Designing a minibinder for a MerR family protein

The binder covers a largely helical surface of its target, a MerR HTH family regulatory protein from Halobacteriovorax. Leucines and isoleucines make much of this surface greasy, with charged residues around them.

Target: MKIGELSKKTGVAASAIRYYEKMELLVPRRGDNGYRDYPIEAVELLNLISLAKDLGLSLNEIKTVAKVLATNNPNGKLRKQLEDKMLELDNQIKVIRKFQKNIRNLLDSNCPL

Starting binder, 78 residues: SDSDEELSPTQKRLIKLLAFAVLSKAAAKALRKEGLDALPAVIEREKMKVASKLSPAKREEFIRQVDRIYSIMRRYYG

Predicted starting complex, target first:
């Protein structure tokens, strides 16, 4: 799909989609010059990026989480690079744990929401 | 009273946030503490800790979302 359709389906501005591509969070299909063509999976990925931002993660932290979740057998250099980038996420663990507790309480208590 | 487990749009969004939070926490633990080879086991452990504190309908949706998000991340970035 074209960037305009992707933007409409996700509510993410086209400028943000281009920035996520620059950050290597999105990879458009190779196509003819002048047009990017995004796979349908890009809709789900943009929705996941929006969720991660709502948790307070930076784009660099989101990229690091994605690399860790996708990496099976990192060599020593890659492992060390990921460990250094994850320092910010380690500092967020306490925030994430508190967020998890609050969300579970809202879901379990049948809050008026 | 009626304990209907029908999930509202707000509850579905909260469950997705919780699922992503669990995956992010598991990634950090695997990377810094337990080793990346342990990532599947860390995800399962953290998922089940959270799931055990949820009602059946919320638990089912939460587990589904953790597994779905993990699969998407691995397929797209793997």
């Amino acid at each position: 799909m074209k960037i305009g359709e992707l933007s409409k389906k996700t509510g993410v501005a086209a400028s943000a989609i281009r920035y996520y591509e620059k950050m290597e969070l999105l990879v458009p299909r190779r196509g003819d010059n002048g047009y990017r063509d995004y796979p349908i999976e890009a809709v789900e990925l943009l929705n996941l990026i929006s969720l991660a931002k709502d948790l307070g993660l930076s784009l660099n932290e989101i990229k690091t989480v994605a690399k860790v979740l996708a990496t099976n057998n990192p060599n020593g250099k890659l492992r060390k690079q990921l460990e250094d980038k994850m320092l910010e996420l380690d500092n967020q663990i306490k925030v994430i744990r508190k967020f998890q507790k609050n969300i579970r309480n809202l879901l379990d208590s049948n809050c008026p929401l | 009273s009626d304990s209907d487990e029908e999930l509202s749009p707000t509850q579905k969004r909260l469950i997705k946030l919780l699922a992503f939070a669990v995956l992010s926490k598991a990634a950090a633990k695997a990377l810094r503490k337990e080793g990346l080879d342990a990532l599947p086991a860390v995800i399962e452990r953290e998922k089940m800790k959270v799931a055990s504190k949820l009602s059946p309908a919320k638990r089912e949706e939460f587990i589904r979302q953790v597994d779905r998000i993990y699969s998407i991340m691995r397929r797209y970035y793997g």

Every structure here, and the effect of every change, is computed rather than measured. Changes are always in the binder, and each mutant is built on and compared with the baseline, the best design so far.

Does L39Y with V50Y improve binding, or is it a liability? Prediction: It's a liability. Binder L39 rests against target V68 and L69, whereas tyrosine meets N72 instead. Position 50 only grazes the target either way. Leaving the hydrophobic patch may be the cost, though binder Y70 also loses target L69.

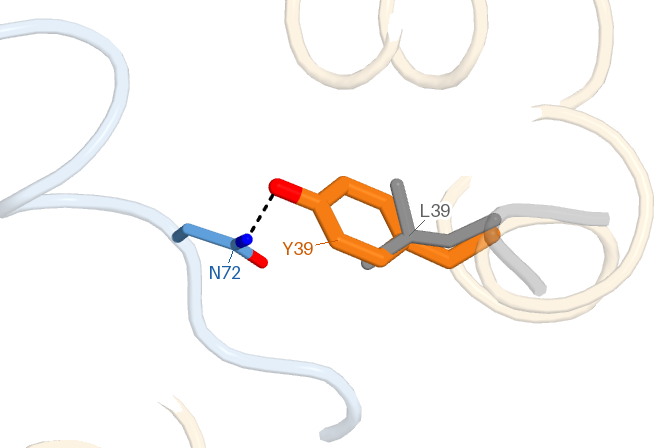
L39Y near target N72, with the old binder laid onto the new pose, the old side chain gray, the new one orange and target residues blue. In every panel, a dashed line is a polar contact in that particular model; some don't hold up in repeat predictions, and the text doesn't count them.

Does A21S with E34N favour binding or disfavour it? Prediction: Favours it, and this becomes the baseline. Serine, in the binder's first helix, keeps alanine's contacts with target L55 and Q100 and adds a hydrogen bond to Q100. That bond is the likelier explanation, since loop position 34 has no stable contact before or after.

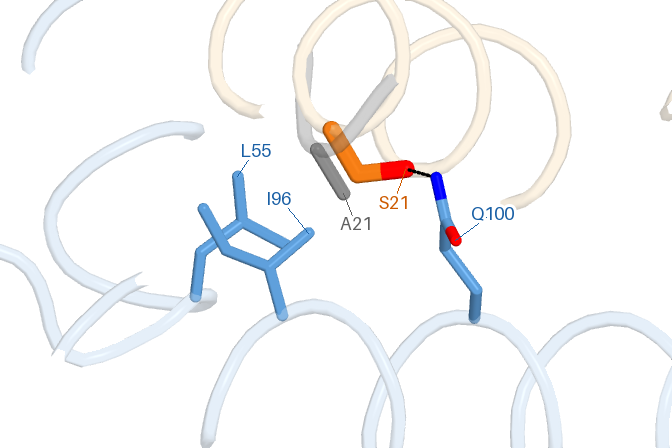
A21S with target L55, I96 and Q100.

Determine whether L14I with Y70A retains, exceeds or falls short of baseline binding. Prediction: Falls short. Binder L14 touches target I103, L106 and L107, but isoleucine, which branches nearer the backbone, misses L106. Alanine at 70 gives up target L69. Either loss of hydrophobic contact could matter.

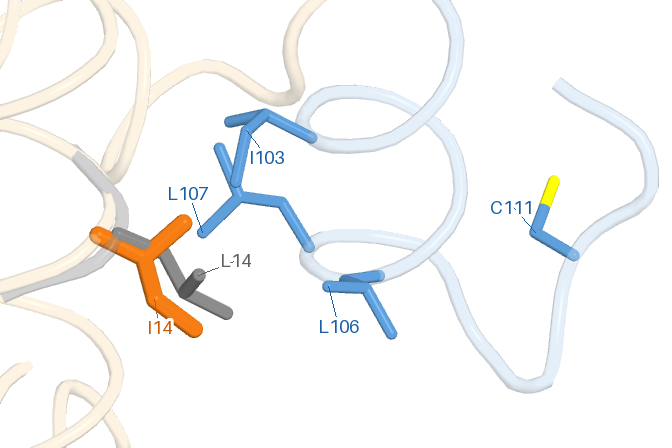
L14I with target I103, L106 and L107.

Does R68Q with I72L improve binding, or is it a liability? Prediction: Neither; it's neutral. In the third helix, glutamine drops the salt bridge to target E44, while position 72 trades target L48 for E41 and L45. The bridge seems dispensable, unless the new packing compensates.

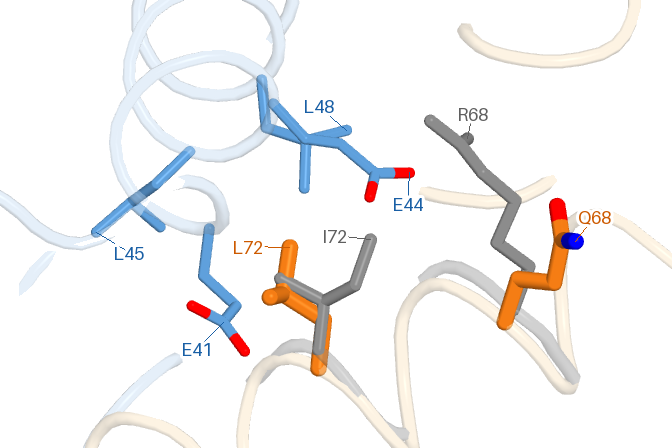
R68Q and I72L with target E41, E44, L45 and L48.

Does R13L with L14N favour binding or disfavour it? Prediction: Strongly disfavours it. No reliable bound arrangement emerges. In the baseline, binder R13 lies against target L51 and pairs with D54, while L14 sits on a hydrophobic cluster. Removing the charge from one and making the other polar plausibly undermines both.

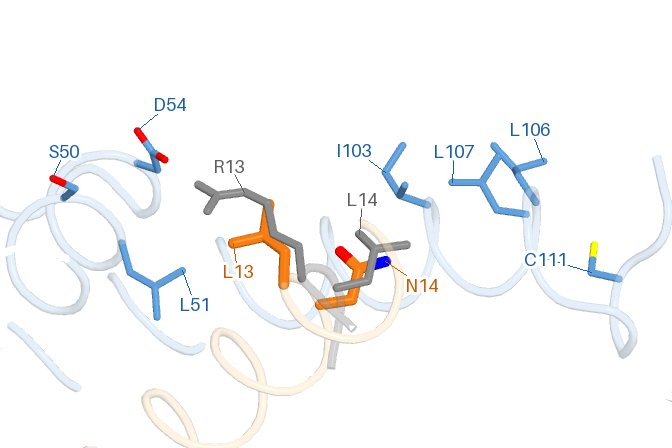
R13L and L14N with target L51, D54, I103, L106 and L107.

Does Q11E with K58R retain, exceed or fall short of baseline binding? Prediction: Falls short. Both positions still touch target L107, and arginine keeps lysine's hydrogen bond to its backbone while adding a salt bridge to D108. These contacts don't explain the decline; an extra salt bridge is no guarantee of improvement.

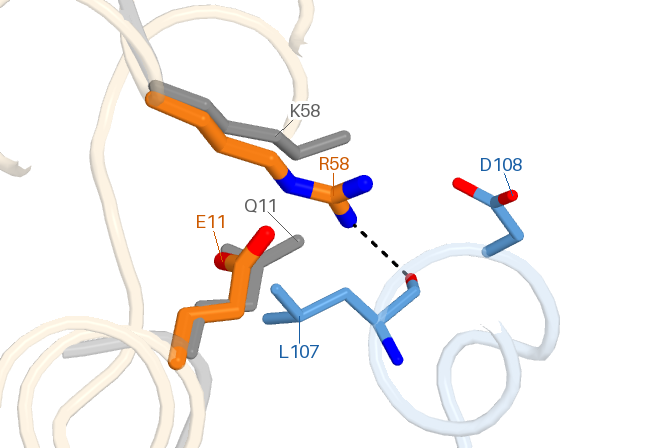
Q11E and K58R with target L107 and D108.

Does K16M with Y76L improve binding, or is it a liability? Prediction: It's a serious liability. The complex cannot be modelled with confidence. In the baseline, binder K16 touches target L51, and Y76 nestles against L26, E41 and L45 while hydrogen bonding to the V27 backbone. Leucine has neither ring nor hydroxyl, making it the stronger suspect.

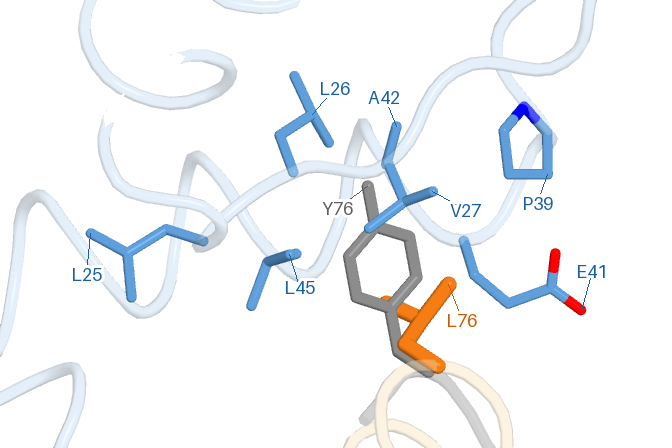
Y76L with target L26, V27, E41 and L45.

Does G35D with R68W favour binding or disfavour it? Prediction: Strongly disfavours it. Tryptophan hardly reaches target E44, and binder I72 loses target L48. Since glutamine at 68 was tolerated, the missing salt bridge seems insufficient as a cause. Tryptophan's bulk may be responsible, or the loss of a flexible loop glycine, which only brushed target R79.

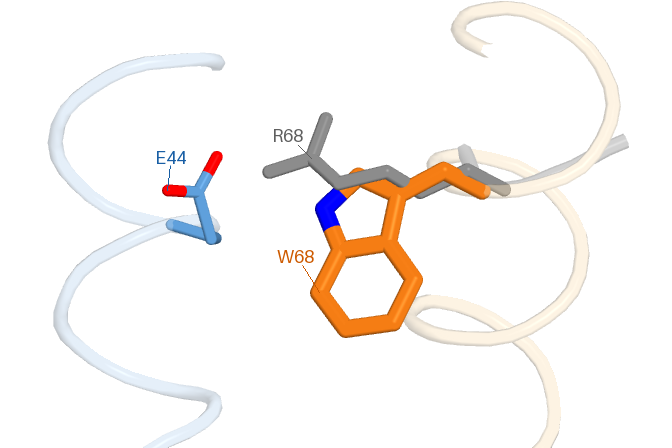
R68W with target E44.

Determine whether A28S with Y76W retains, exceeds or falls short of baseline binding. Prediction: Falls short. Serine keeps alanine's contact with target I93, but brings a polar group to a greasy partner. Tryptophan keeps target E41 and L45, swaps L26 for P39 and loses the V27 backbone bond. As with leucine at 76, the absent hydroxyl may matter.

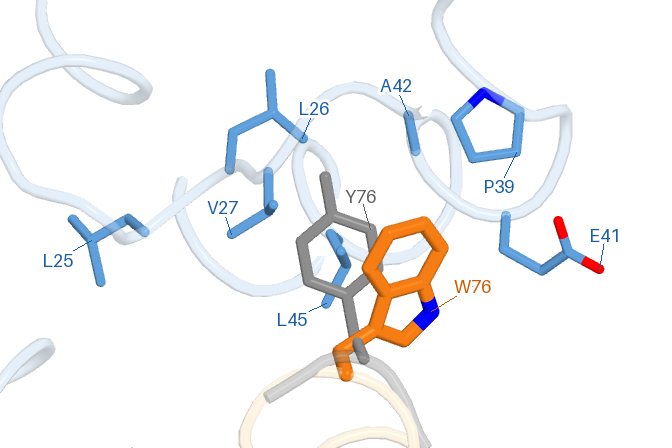
Y76W with target V27, P39, E41 and L45.

Does S24V with K25I improve binding, or is it a liability? Prediction: It improves binding, giving a new baseline. Valine offers target V65 a nonpolar partner in place of serine. Binder K25 sat near the like charge of target R97, whereas isoleucine packs against I96 and R97. Better hydrophobic matching and less repulsion probably both help.

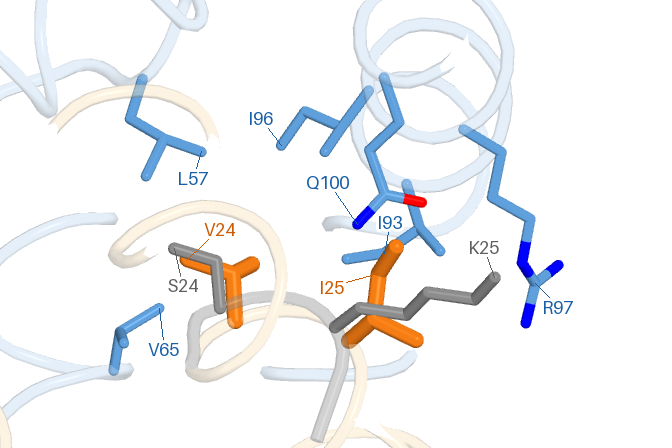
S24V and K25I with target V65, I96 and R97.

Does F20M with R74W favour binding or disfavour it? Prediction: Neither, it seems. Flexible methionine keeps target A52 and L55 and adds L48. Tryptophan exchanges hydrogen bonds to target N72 and the L69 backbone for packing along A70, T71 and N72. Gains and losses may cancel.

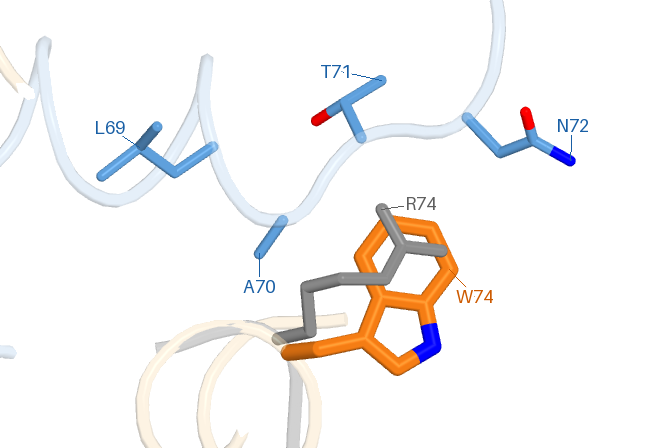
R74W with target L69, A70, T71 and N72.

Does L14F with K53Y retain, exceed or fall short of baseline binding? Prediction: Retains it. Unlike isoleucine, phenylalanine reaches all of leucine's partners, target I103, L106 and L107. Tyrosine, in the second helix, still touches target R104 and removes a like-charge pairing, with no evident net benefit.

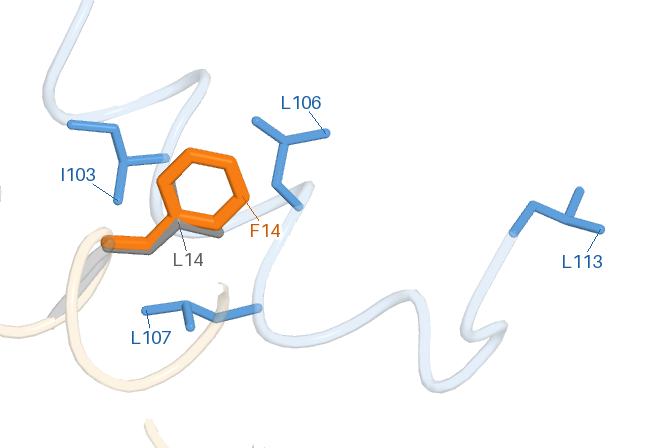
L14F with target I103, L106 and L107.

Does A28I with G78E improve binding, or is it a liability? Prediction: It's a liability. Isoleucine adds target M86 and L89 to I93, but binder R13 loses target S50 and L51, and binder L36 loses target P74. The bigger side chain may nudge the binder out of position. Glutamate at the binder's end finds no lasting partner, where glycine skimmed target A70.

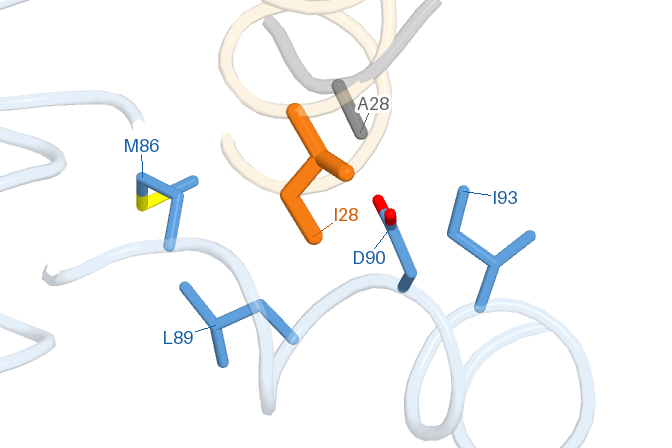
A28I with target M86, L89 and I93.

Does F20I with K53R favour binding or disfavour it? Prediction: Favours it, so both changes join the baseline. Isoleucine keeps target A52 and L55 and adds L51, while arginine, like lysine, lies against the positive target R104. The backbone at binder A30 and L31 gains hydrogen bonds to target R79, though a few contacts elsewhere disappear. The compact isoleucine may let the helix settle better, but neither change is tested alone.

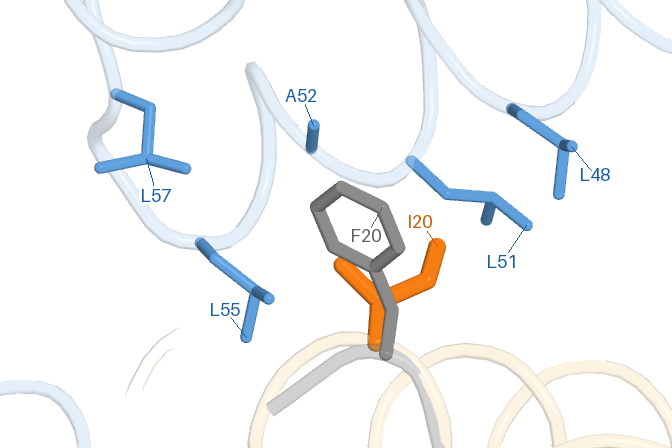
F20I with target L51, A52 and L55.

Determine whether L17I with S21P retains, exceeds or falls short of baseline binding. Prediction: Falls short. Isoleucine keeps target L51 but loses L55. Proline touches target L55, I96 and Q100, yet forfeits serine's hydrogen bond and tends to distort helices. Binder R13 also loses its salt bridge to target D54, consistent with a disturbed first helix.

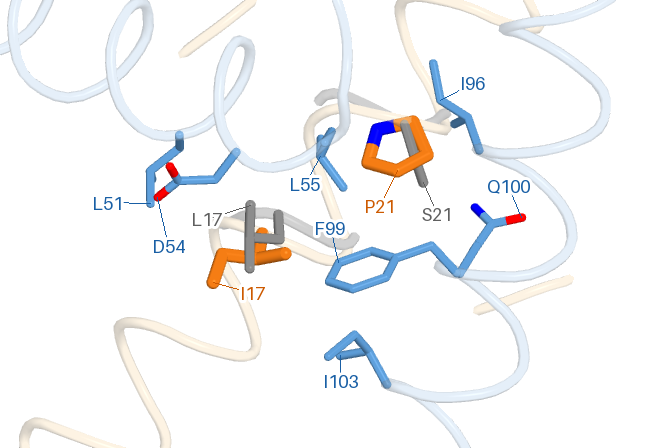
L17I and S21P with target L51, L55, I96 and Q100.

Does R13D with V24L improve binding, or is it a liability? Prediction: It's a major liability. Aspartate loses arginine's contacts with target L51 and D54, and its charge would repel D54. Leucine adds target L57 to V65, although its size could cause crowding. Both mutants replacing R13 fare far worse, which implicates that residue, though each carries a second change.

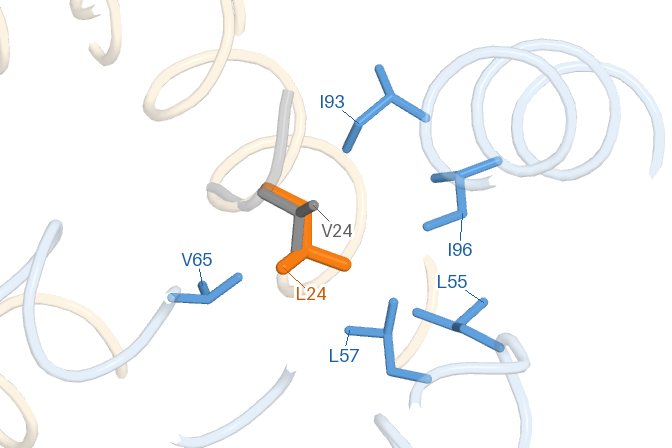
V24L with target L55, L57 and V65.

Does R32Q with L39M favour binding or disfavour it? Prediction: Neither, it seems. Glutamine gives up the salt bridge to target D90. Methionine keeps target L69 and adds V68, staying on the patch that tyrosine left. Either the bridge contributes little or the packing offsets its loss.

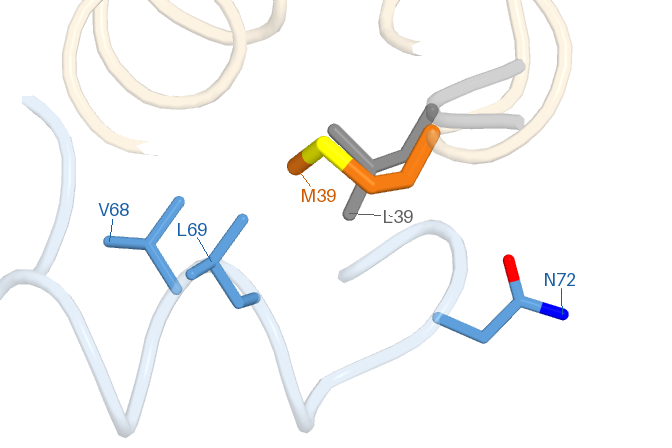
L39M with target V68, L69 and N72.

The best design carries A21S, E34N, S24V, K25I, F20I and K53R, and is predicted to bind far better than the start, with a confidently modelled interface.

Final binder: SDSDEELSPTQKRLIKLLAISVLVIAAAKALRKNGLDALPAVIEREKMKVASRLSPAKREEFIRQVDRIYSIMRRYYG

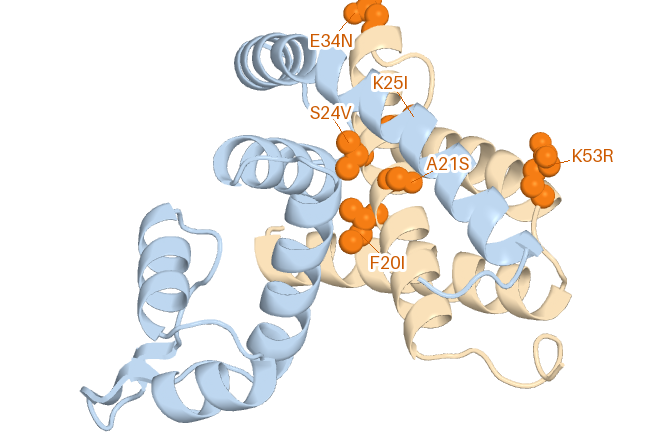
The final complex, with the target pale blue, the binder pale orange and side chains that differ from the start as orange spheres.

Because the changes come in pairs, lessons about single positions remain inferences. The predictions favour a first helix with well-fitted hydrophobic side chains: leucine or phenylalanine at 14 for target I103, L106 and L107, leucine at 17 and isoleucine at 20 for L51 and L55, valine at 24 for V65, and isoleucine at 25 for I96 and R97. Alanine suits binder position 28, and leucine or methionine suits 39, beside target L69.

Among polar contacts, the predictions favour binder R13 pairing with target D54, S21 bonding to target Q100, and Y76 bonding to the target V27 backbone. The salt bridges from binder R32 and R68 appear more negotiable. They argue against a polar residue at binder position 14, an acid at 13, proline at 21, lysine at 25 and added bulk at 28 or 68.